# A helical minibinder against ferrous iron transport protein A

The starting design is a 63-residue, three-helix minibinder that lies across both helices and strands of its target, ferrous iron transport protein A from candidate-phyla bacteria.

Target sequence: MKGWKRFQKILTKEPRLFFMEKRMKLTDLRQGEKAKVLSLFGGANFVCKVKNMGITEECFIEVLKNDGRGPLIIKQDGSKIVIGRMMASRIEVEKL

Starting binder: PNFTPEQKELVDELINIAENAKRKEYFDLARRYSRKLRKAGMSSGLIQVVLRAAKIVIEESEA

Predicted structure:
């Protein structure tokens, strides 16, 4: 298991792996940027609405449009999703 | 952290692929192996560590 042994070496040499990437809000991503969804910040109704749109924790998304004013357009698993800025500001992501 | 045999095999697989991968391939690799590792029972936090390690390997192996 050559890859496993290399992974173990990286773990011992890079203890900061847990803190390498800064968490961002979906609204902070620019057009063309790709990310993984980390968290949904809201009550059960908010979480339900976001999940019904196809956005869940650990899903991967690409920002197709974010001009800073109107809703965002994102691509998720081949589908385009239009999401308002208020909802998007409550979605935490890690930029890839 | 404790890894199951299935999780170790998936990590080994991912890192071996990353050794010969280009930066443009990282997004698809991360998406695919995140799903596999989650299905194998790995926590989200640990999956993130594994994916970051794969990114480091890709950056180090870039020709």
């Amino acid at each position: 298991m050559k890859g496993w042994k290399r992974f173990q070496k990286i773990l011992t040499k890079e203890p900061r792996l847990f803190f390498m990437e800064k968490r961002m809000k979906l609204t902070d991503l620019r057009q063309g940027e790709k990310a993984k969804v980390l968290s949904l910040f809201g009550g059960a109704n908010f979480v339900c609405k976001v999940k019904n749109m196809g956005i869940t924790e650990e899903c991967f998304i690409e920002v197709l449009k974010n001009d800073g004013r109107g809703p965002l357009i994102i691509k998720q698993d081949g589908s385009k999703i239009v999401i308002g800025r208020m909802m998007a500001s409550r979605i935490e992501v890690e930029k890839l | 952290p404790n890894f199951t045999p299935e999780q170790k095999e998936l990590v080994d697989e991912l890192i071996n692929i990353a050794e010969n991968a280009k930066r443009k391939e990282y997004f698809d690799l991360a998406r695919r192996y995140s799903r596999k590792l989650r299905k194998a029972g790995m926590s989200s936090g640990l999956i993130q560590v594994v994916l970051r390690a794969a990114k480091i390997v890709i950056e180090e192996s870039e020709a």

All structures here are predictions, and each effect on binding is computed from them rather than measured.

Binder helix 1 rests on the target's N-terminal helix, around Trp4, Arg6 and Phe7. Helix 2 covers a strand surface centred on target Phe60. Helix 3 reaches both regions, as well as target Leu17 and Phe18. Each design below mutates the binder and is compared with the baseline, the best design so far.

## Around target Phe60, Arg6 and Lys36

S34Y replaces a helix 2 serine that touches target Phe60. The prediction is essentially unchanged, and the baseline stays. The tyrosine meets Phe60 and hydrogen-bonds to target Glu58, but binder Ala30 loses its contact with Phe60, so gain and loss may cancel.

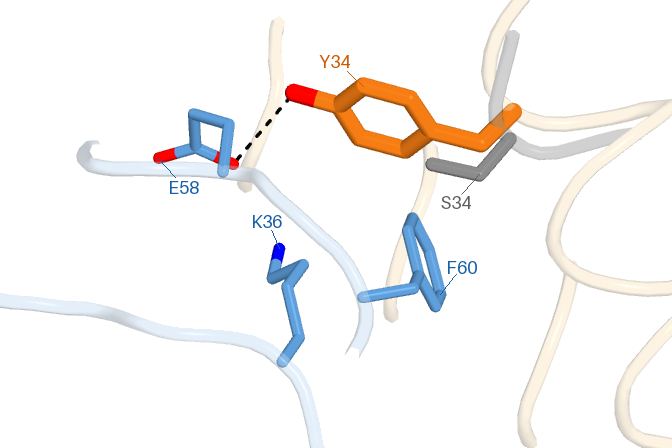
S34Y beside target Lys36, Glu58 and Phe60, with the old side chain gray, the new one orange and target residues blue. In every panel, a dashed line is a polar contact in that particular model; the description keeps to bonds found in a majority of the models.

V57D puts a carboxylate on helix 3, where valine lies against target Arg6. The design is a poorer predicted binder, with no reliable placement on the target. Aspartate could in principle pair with arginine, but losing valine's nonpolar surface probably costs more.

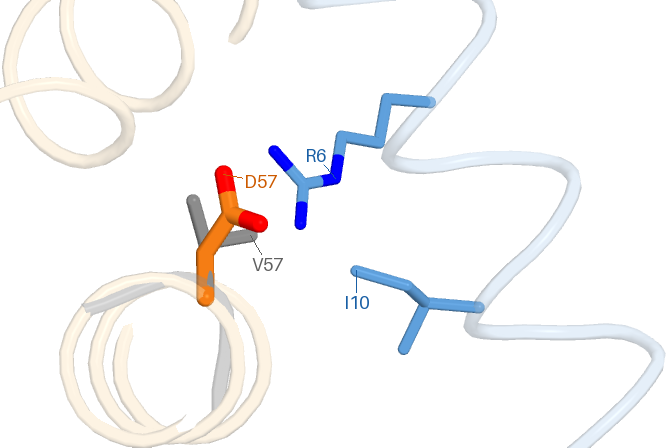
V57D overlaid on the baseline pose, near target Arg6 and Ile10.

Q48M changes a helix 3 glutamine that hydrogen-bonds to target Lys36 and Glu94. The modelled interaction gets stronger, and Met48 joins the baseline. Methionine packs against both residues, while binder Pro1 picks up target Phe18. Charged side chains have hydrocarbon stems, and covering these may be worth more than hydrogen bonds that compete with water.

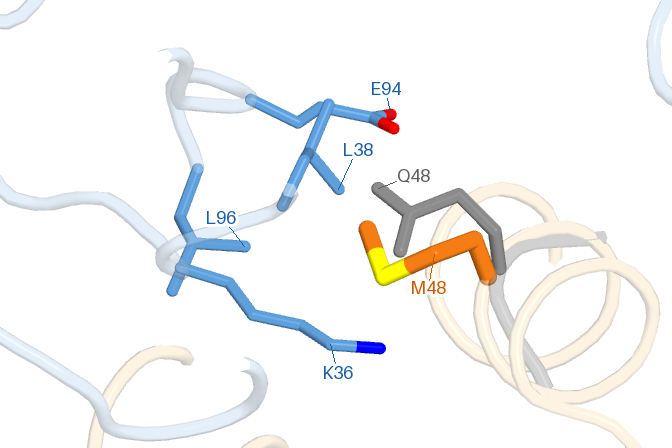
Q48M among target Lys36, Leu38, Glu94 and Leu96.

R31Q removes the charge from a helix 2 residue resting on target Phe60. This design comes out ahead in the prediction and is carried forward. Glutamine touches the same ring, so the contacts do not explain the gain.

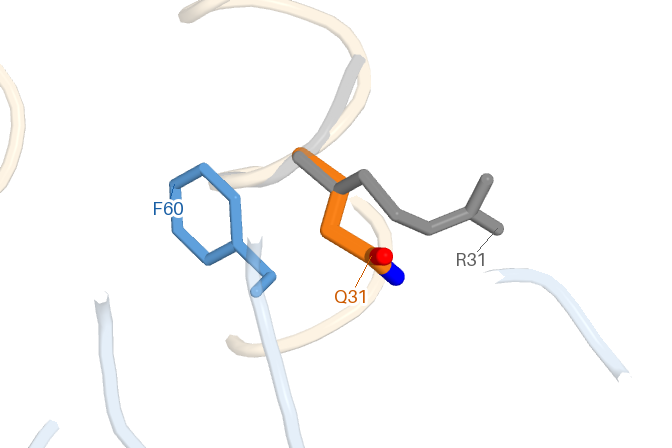
R31Q next to target Phe60.

## The target's helices and Glu94

V11I enlarges a helix 1 valine nestled against target Trp4 and Phe7. It scores level with the baseline and is not kept. Isoleucine has the same partners, suggesting that the extra carbon fits but adds little.

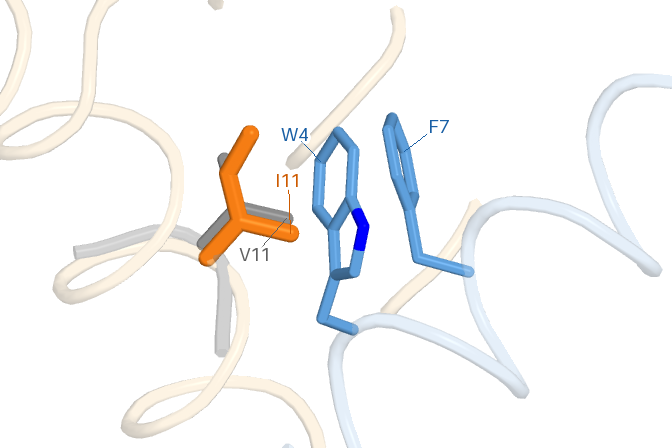
V11I with target Trp4 and Phe7.

R52Y replaces a helix 3 arginine that lies against target Leu17 and Met20, hydrogen-bonds to their backbones and forms a salt bridge with target Glu94. The modelled interaction gets far weaker, and the binder's position becomes uncertain. Tyrosine lacks arginine's charge and its array of hydrogen-bond donors, which likely tie these target segments to the binder.

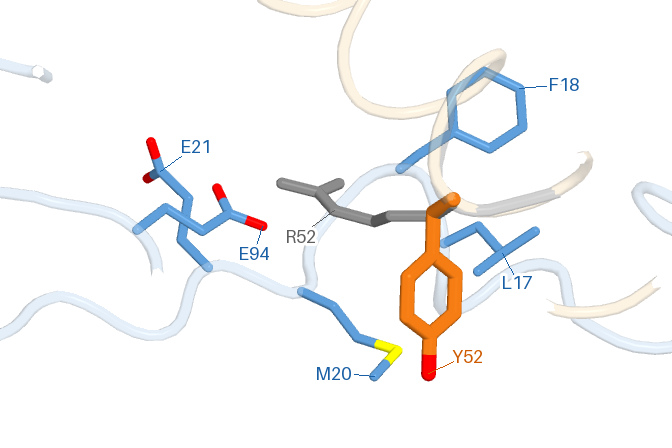
R52Y overlaid on the baseline pose, near target Leu17, Met20 and Glu94.

R52T puts a short polar side chain in place of that same arginine. The design falls far behind in the prediction, and no dependable pose emerges. Since a small replacement fares as badly as a ring, the likely problem is the loss of arginine's reach and charge.

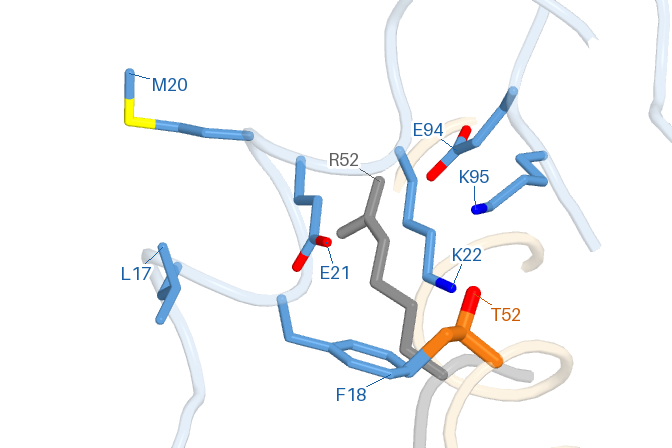
R52T with target Leu17, Met20, Glu94 and Lys95.

V57W swaps the valine beside target Arg6 for a large aromatic residue. The result is a far poorer predicted binder that cannot be placed with confidence. Taken with V57D, this suggests that the site favors a side chain both compact and nonpolar.

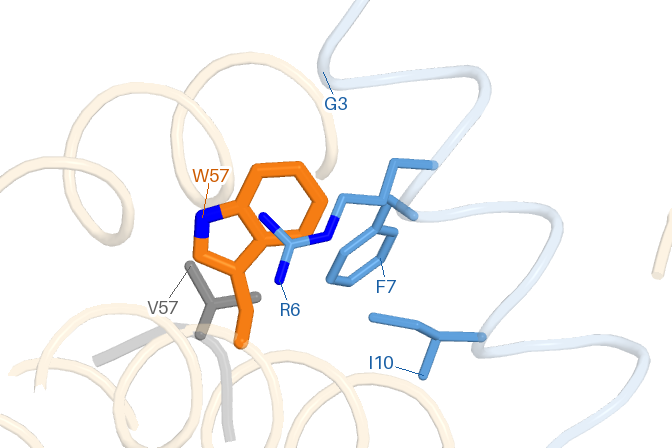
V57W near target Gly3, Arg6, Phe7 and Ile10.

L46F and R52H come together on helix 3. Binder Leu46 only grazes target Phe18, while Arg52 links target Leu17, Met20 and Glu94. The pair scores far below the baseline, leaving the arrangement of the complex unresolved. Losing arginine could be enough, given the earlier replacements, but the effect of L46F cannot be separated.

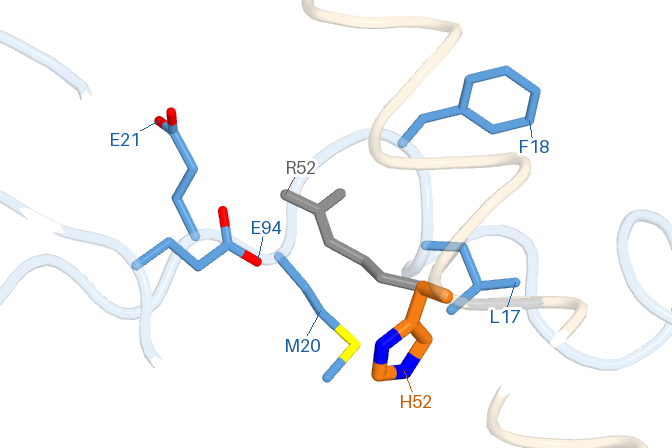
R52H overlaid on the baseline pose, near target Leu17, Met20 and Glu94.

## Helix 2 and its neighbours

S34Y again replaces the serine on target Phe60, now in a baseline carrying Met48 and Gln31. The modelled interaction gets stronger, and Tyr34 is kept. Its ring lies against target Lys36, Glu58 and Phe60, and it hydrogen-bonds to Glu58.

Nearby, binder Arg35 gains a salt bridge with target Asp77, and binder Ser44 moves its hydrogen bond from target Glu58 to Lys36. Binder Pro1 and Met48 lose touch with target Phe18 and Glu94, respectively. The earlier mutations may let tyrosine settle more fully, which illustrates why a neutral mutation can deserve another look once its surroundings change.

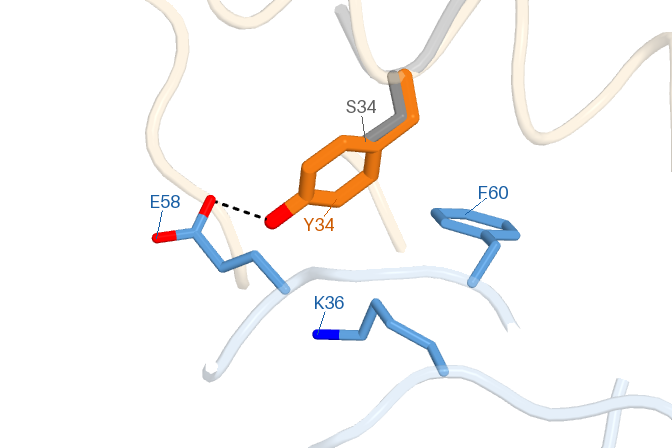
S34Y with target Lys36, Glu58 and Phe60.

K8L and Q31I make two binder positions nonpolar: Lys8 on target Trp4, and Gln31 on target Phe60. Predicted binding hardly moves, so neither is retained. Both contacts persist and Leu8 also reaches target Met1, but binder Phe27 loses target Ile61. Together, the greasier side chains seem to offer no net benefit.

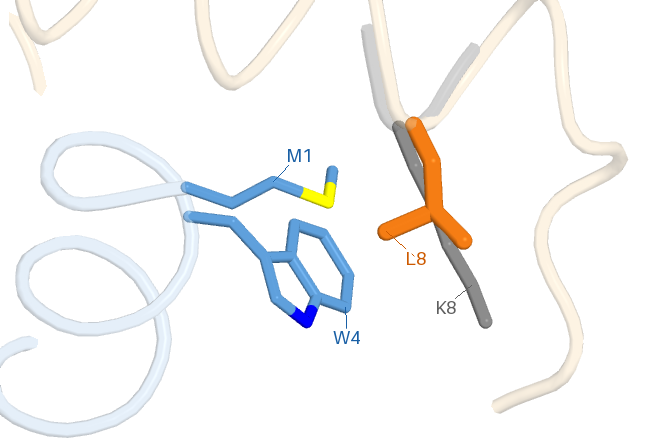
K8L beside target Met1 and Trp4.

Y34R exchanges the ring that meets target Lys36, Glu58 and Phe60 for a flexible, positive side chain. The design scores far below the baseline and has no trustworthy pose. Lost ring contacts may be only part of the reason, since serine is tolerated here. A positive charge near target Lys36 may also be unfavorable.

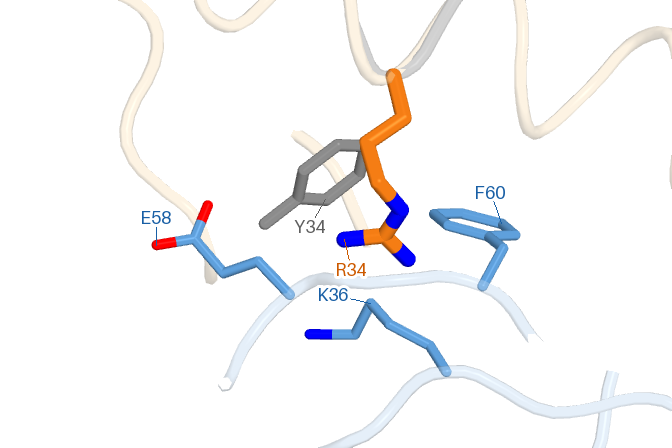
Y34R overlaid on the baseline pose, near target Lys36, Glu58 and Phe60.

Y26E and L51V alter a helix 2 tyrosine resting on target Leu96 and a helix 3 leucine that just brushes target Phe60. The modelled interaction becomes much weaker. Glu26 makes only slight contact with target Lys34 and Leu96, and Val51 now meets Leu96.

Binder Arg52 shifts a hydrogen bond from the backbone of target Leu17 to that of Lys95. Binder Tyr34 gains a hydrogen bond to target Lys36, and Met48 regains target Glu94. These gains may reflect a shifted, poorer fit, though neither mutation can be singled out.

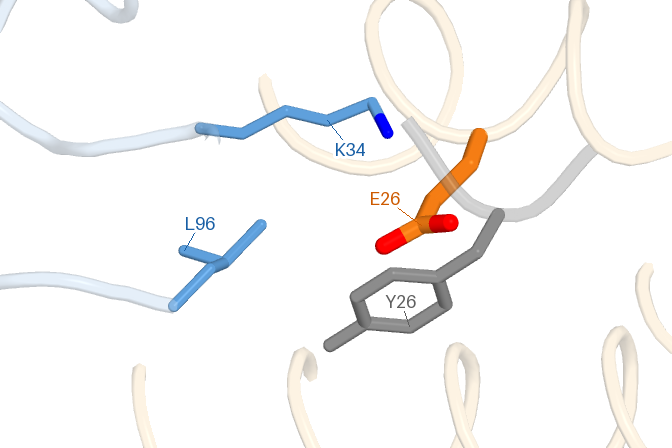
Y26E near target Lys34 and Leu96.

A30R lengthens a helix 2 alanine that is scarcely in contact with target Phe60. It makes a far poorer predicted binder, with no well-defined placement. The small residue probably leaves room for the surfaces to meet, which a long charged one would obstruct.

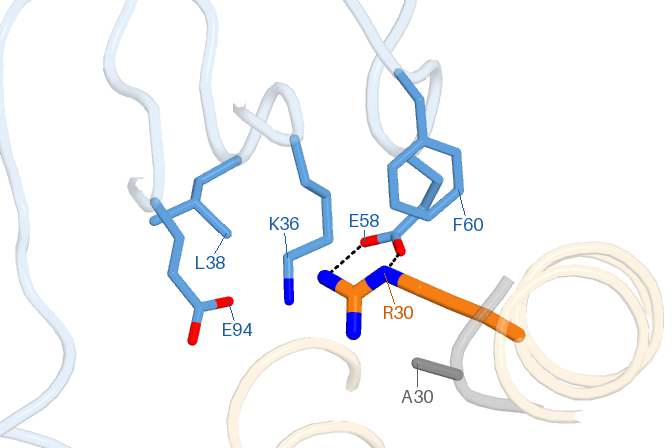
A30R among target Lys36, Glu58, Phe60 and Glu94.

## The target's N-terminus and Phe60

P5E and D12G both fall in helix 1. Pro5 has no lasting target contact, whereas Asp12 touches target Met1, Gly3 and Trp4 and hydrogen-bonds to the backbone of Lys2, Gly3 and Trp4. The design comes out ahead in the prediction and becomes the baseline. Glu5 finds no steady partner, and Gly12 only skims target Gly3 and Trp4. The contacts do not account for the gain, and the credit belongs to the pair.

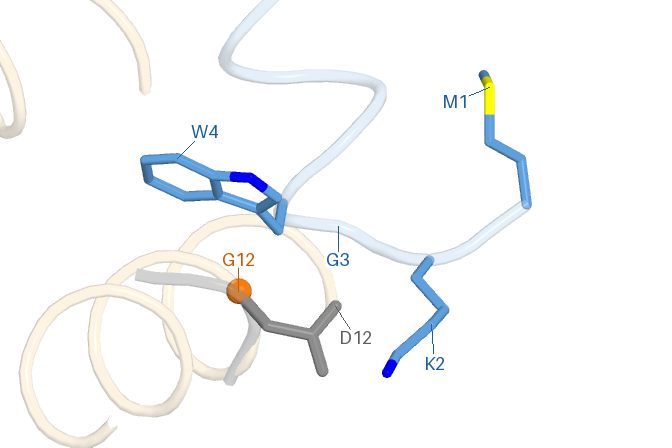
D12G beside target Met1, Lys2, Gly3 and Trp4.

L51K introduces a charge at a leucine that, in this baseline, sits against target Phe60. The design scores far lower, and its pose is uncertain. Burying a lysine beside that ring, near target Lys36, is a plausible cost.

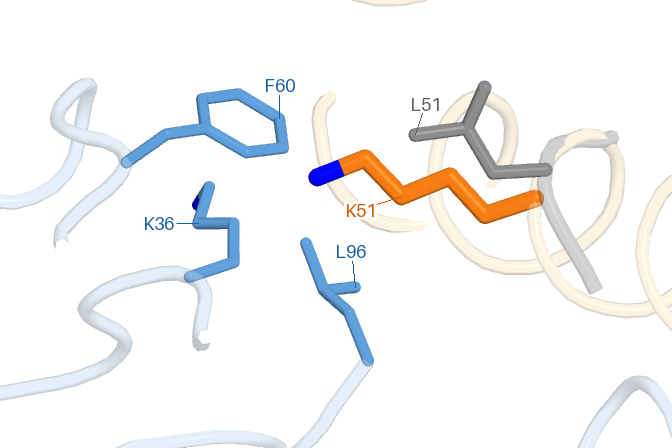
L51K overlaid on the baseline pose, near target Lys36, Phe60 and Leu96.

## The whole interface

The best design carries P5E, D12G, R31Q, S34Y and Q48M. It is a far better predicted binder than the start, and its interface is modelled with confidence.

Final binder: PNFTEEQKELVGELINIAENAKRKEYFDLAQRYYRKLRKAGMSSGLIMVVLRAAKIVIEESEA

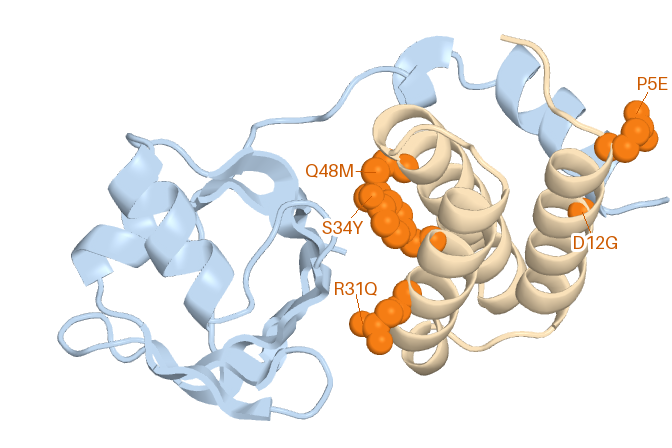
The final complex, with the target pale blue, the binder pale orange and side chains that differ from the start as orange spheres.

On the target's strand surface, the predictions favor uncharged side chains over Lys36 and Phe60: methionine at binder position 48, leucine at 51, glutamine at 31 and, in that setting, tyrosine at 34, which also hydrogen-bonds to target Glu58. Binder Tyr26 and Phe27 extend this cover to target Leu96. Position 52 favors arginine, linking the backbone of target Leu17 with Glu94.

On the target's N-terminal helix, the favored design keeps nonpolar binder Phe3, Val11, Val50 and Ala53 around target Phe7. It meets target Arg6 with compact Val57 and with salt bridges from Glu19 and Glu60. The predictions argue against replacing binder Arg52, placing long positive side chains at 30, 34 or 51, putting aspartate or tryptophan at 57, and combining Y26E with L51V.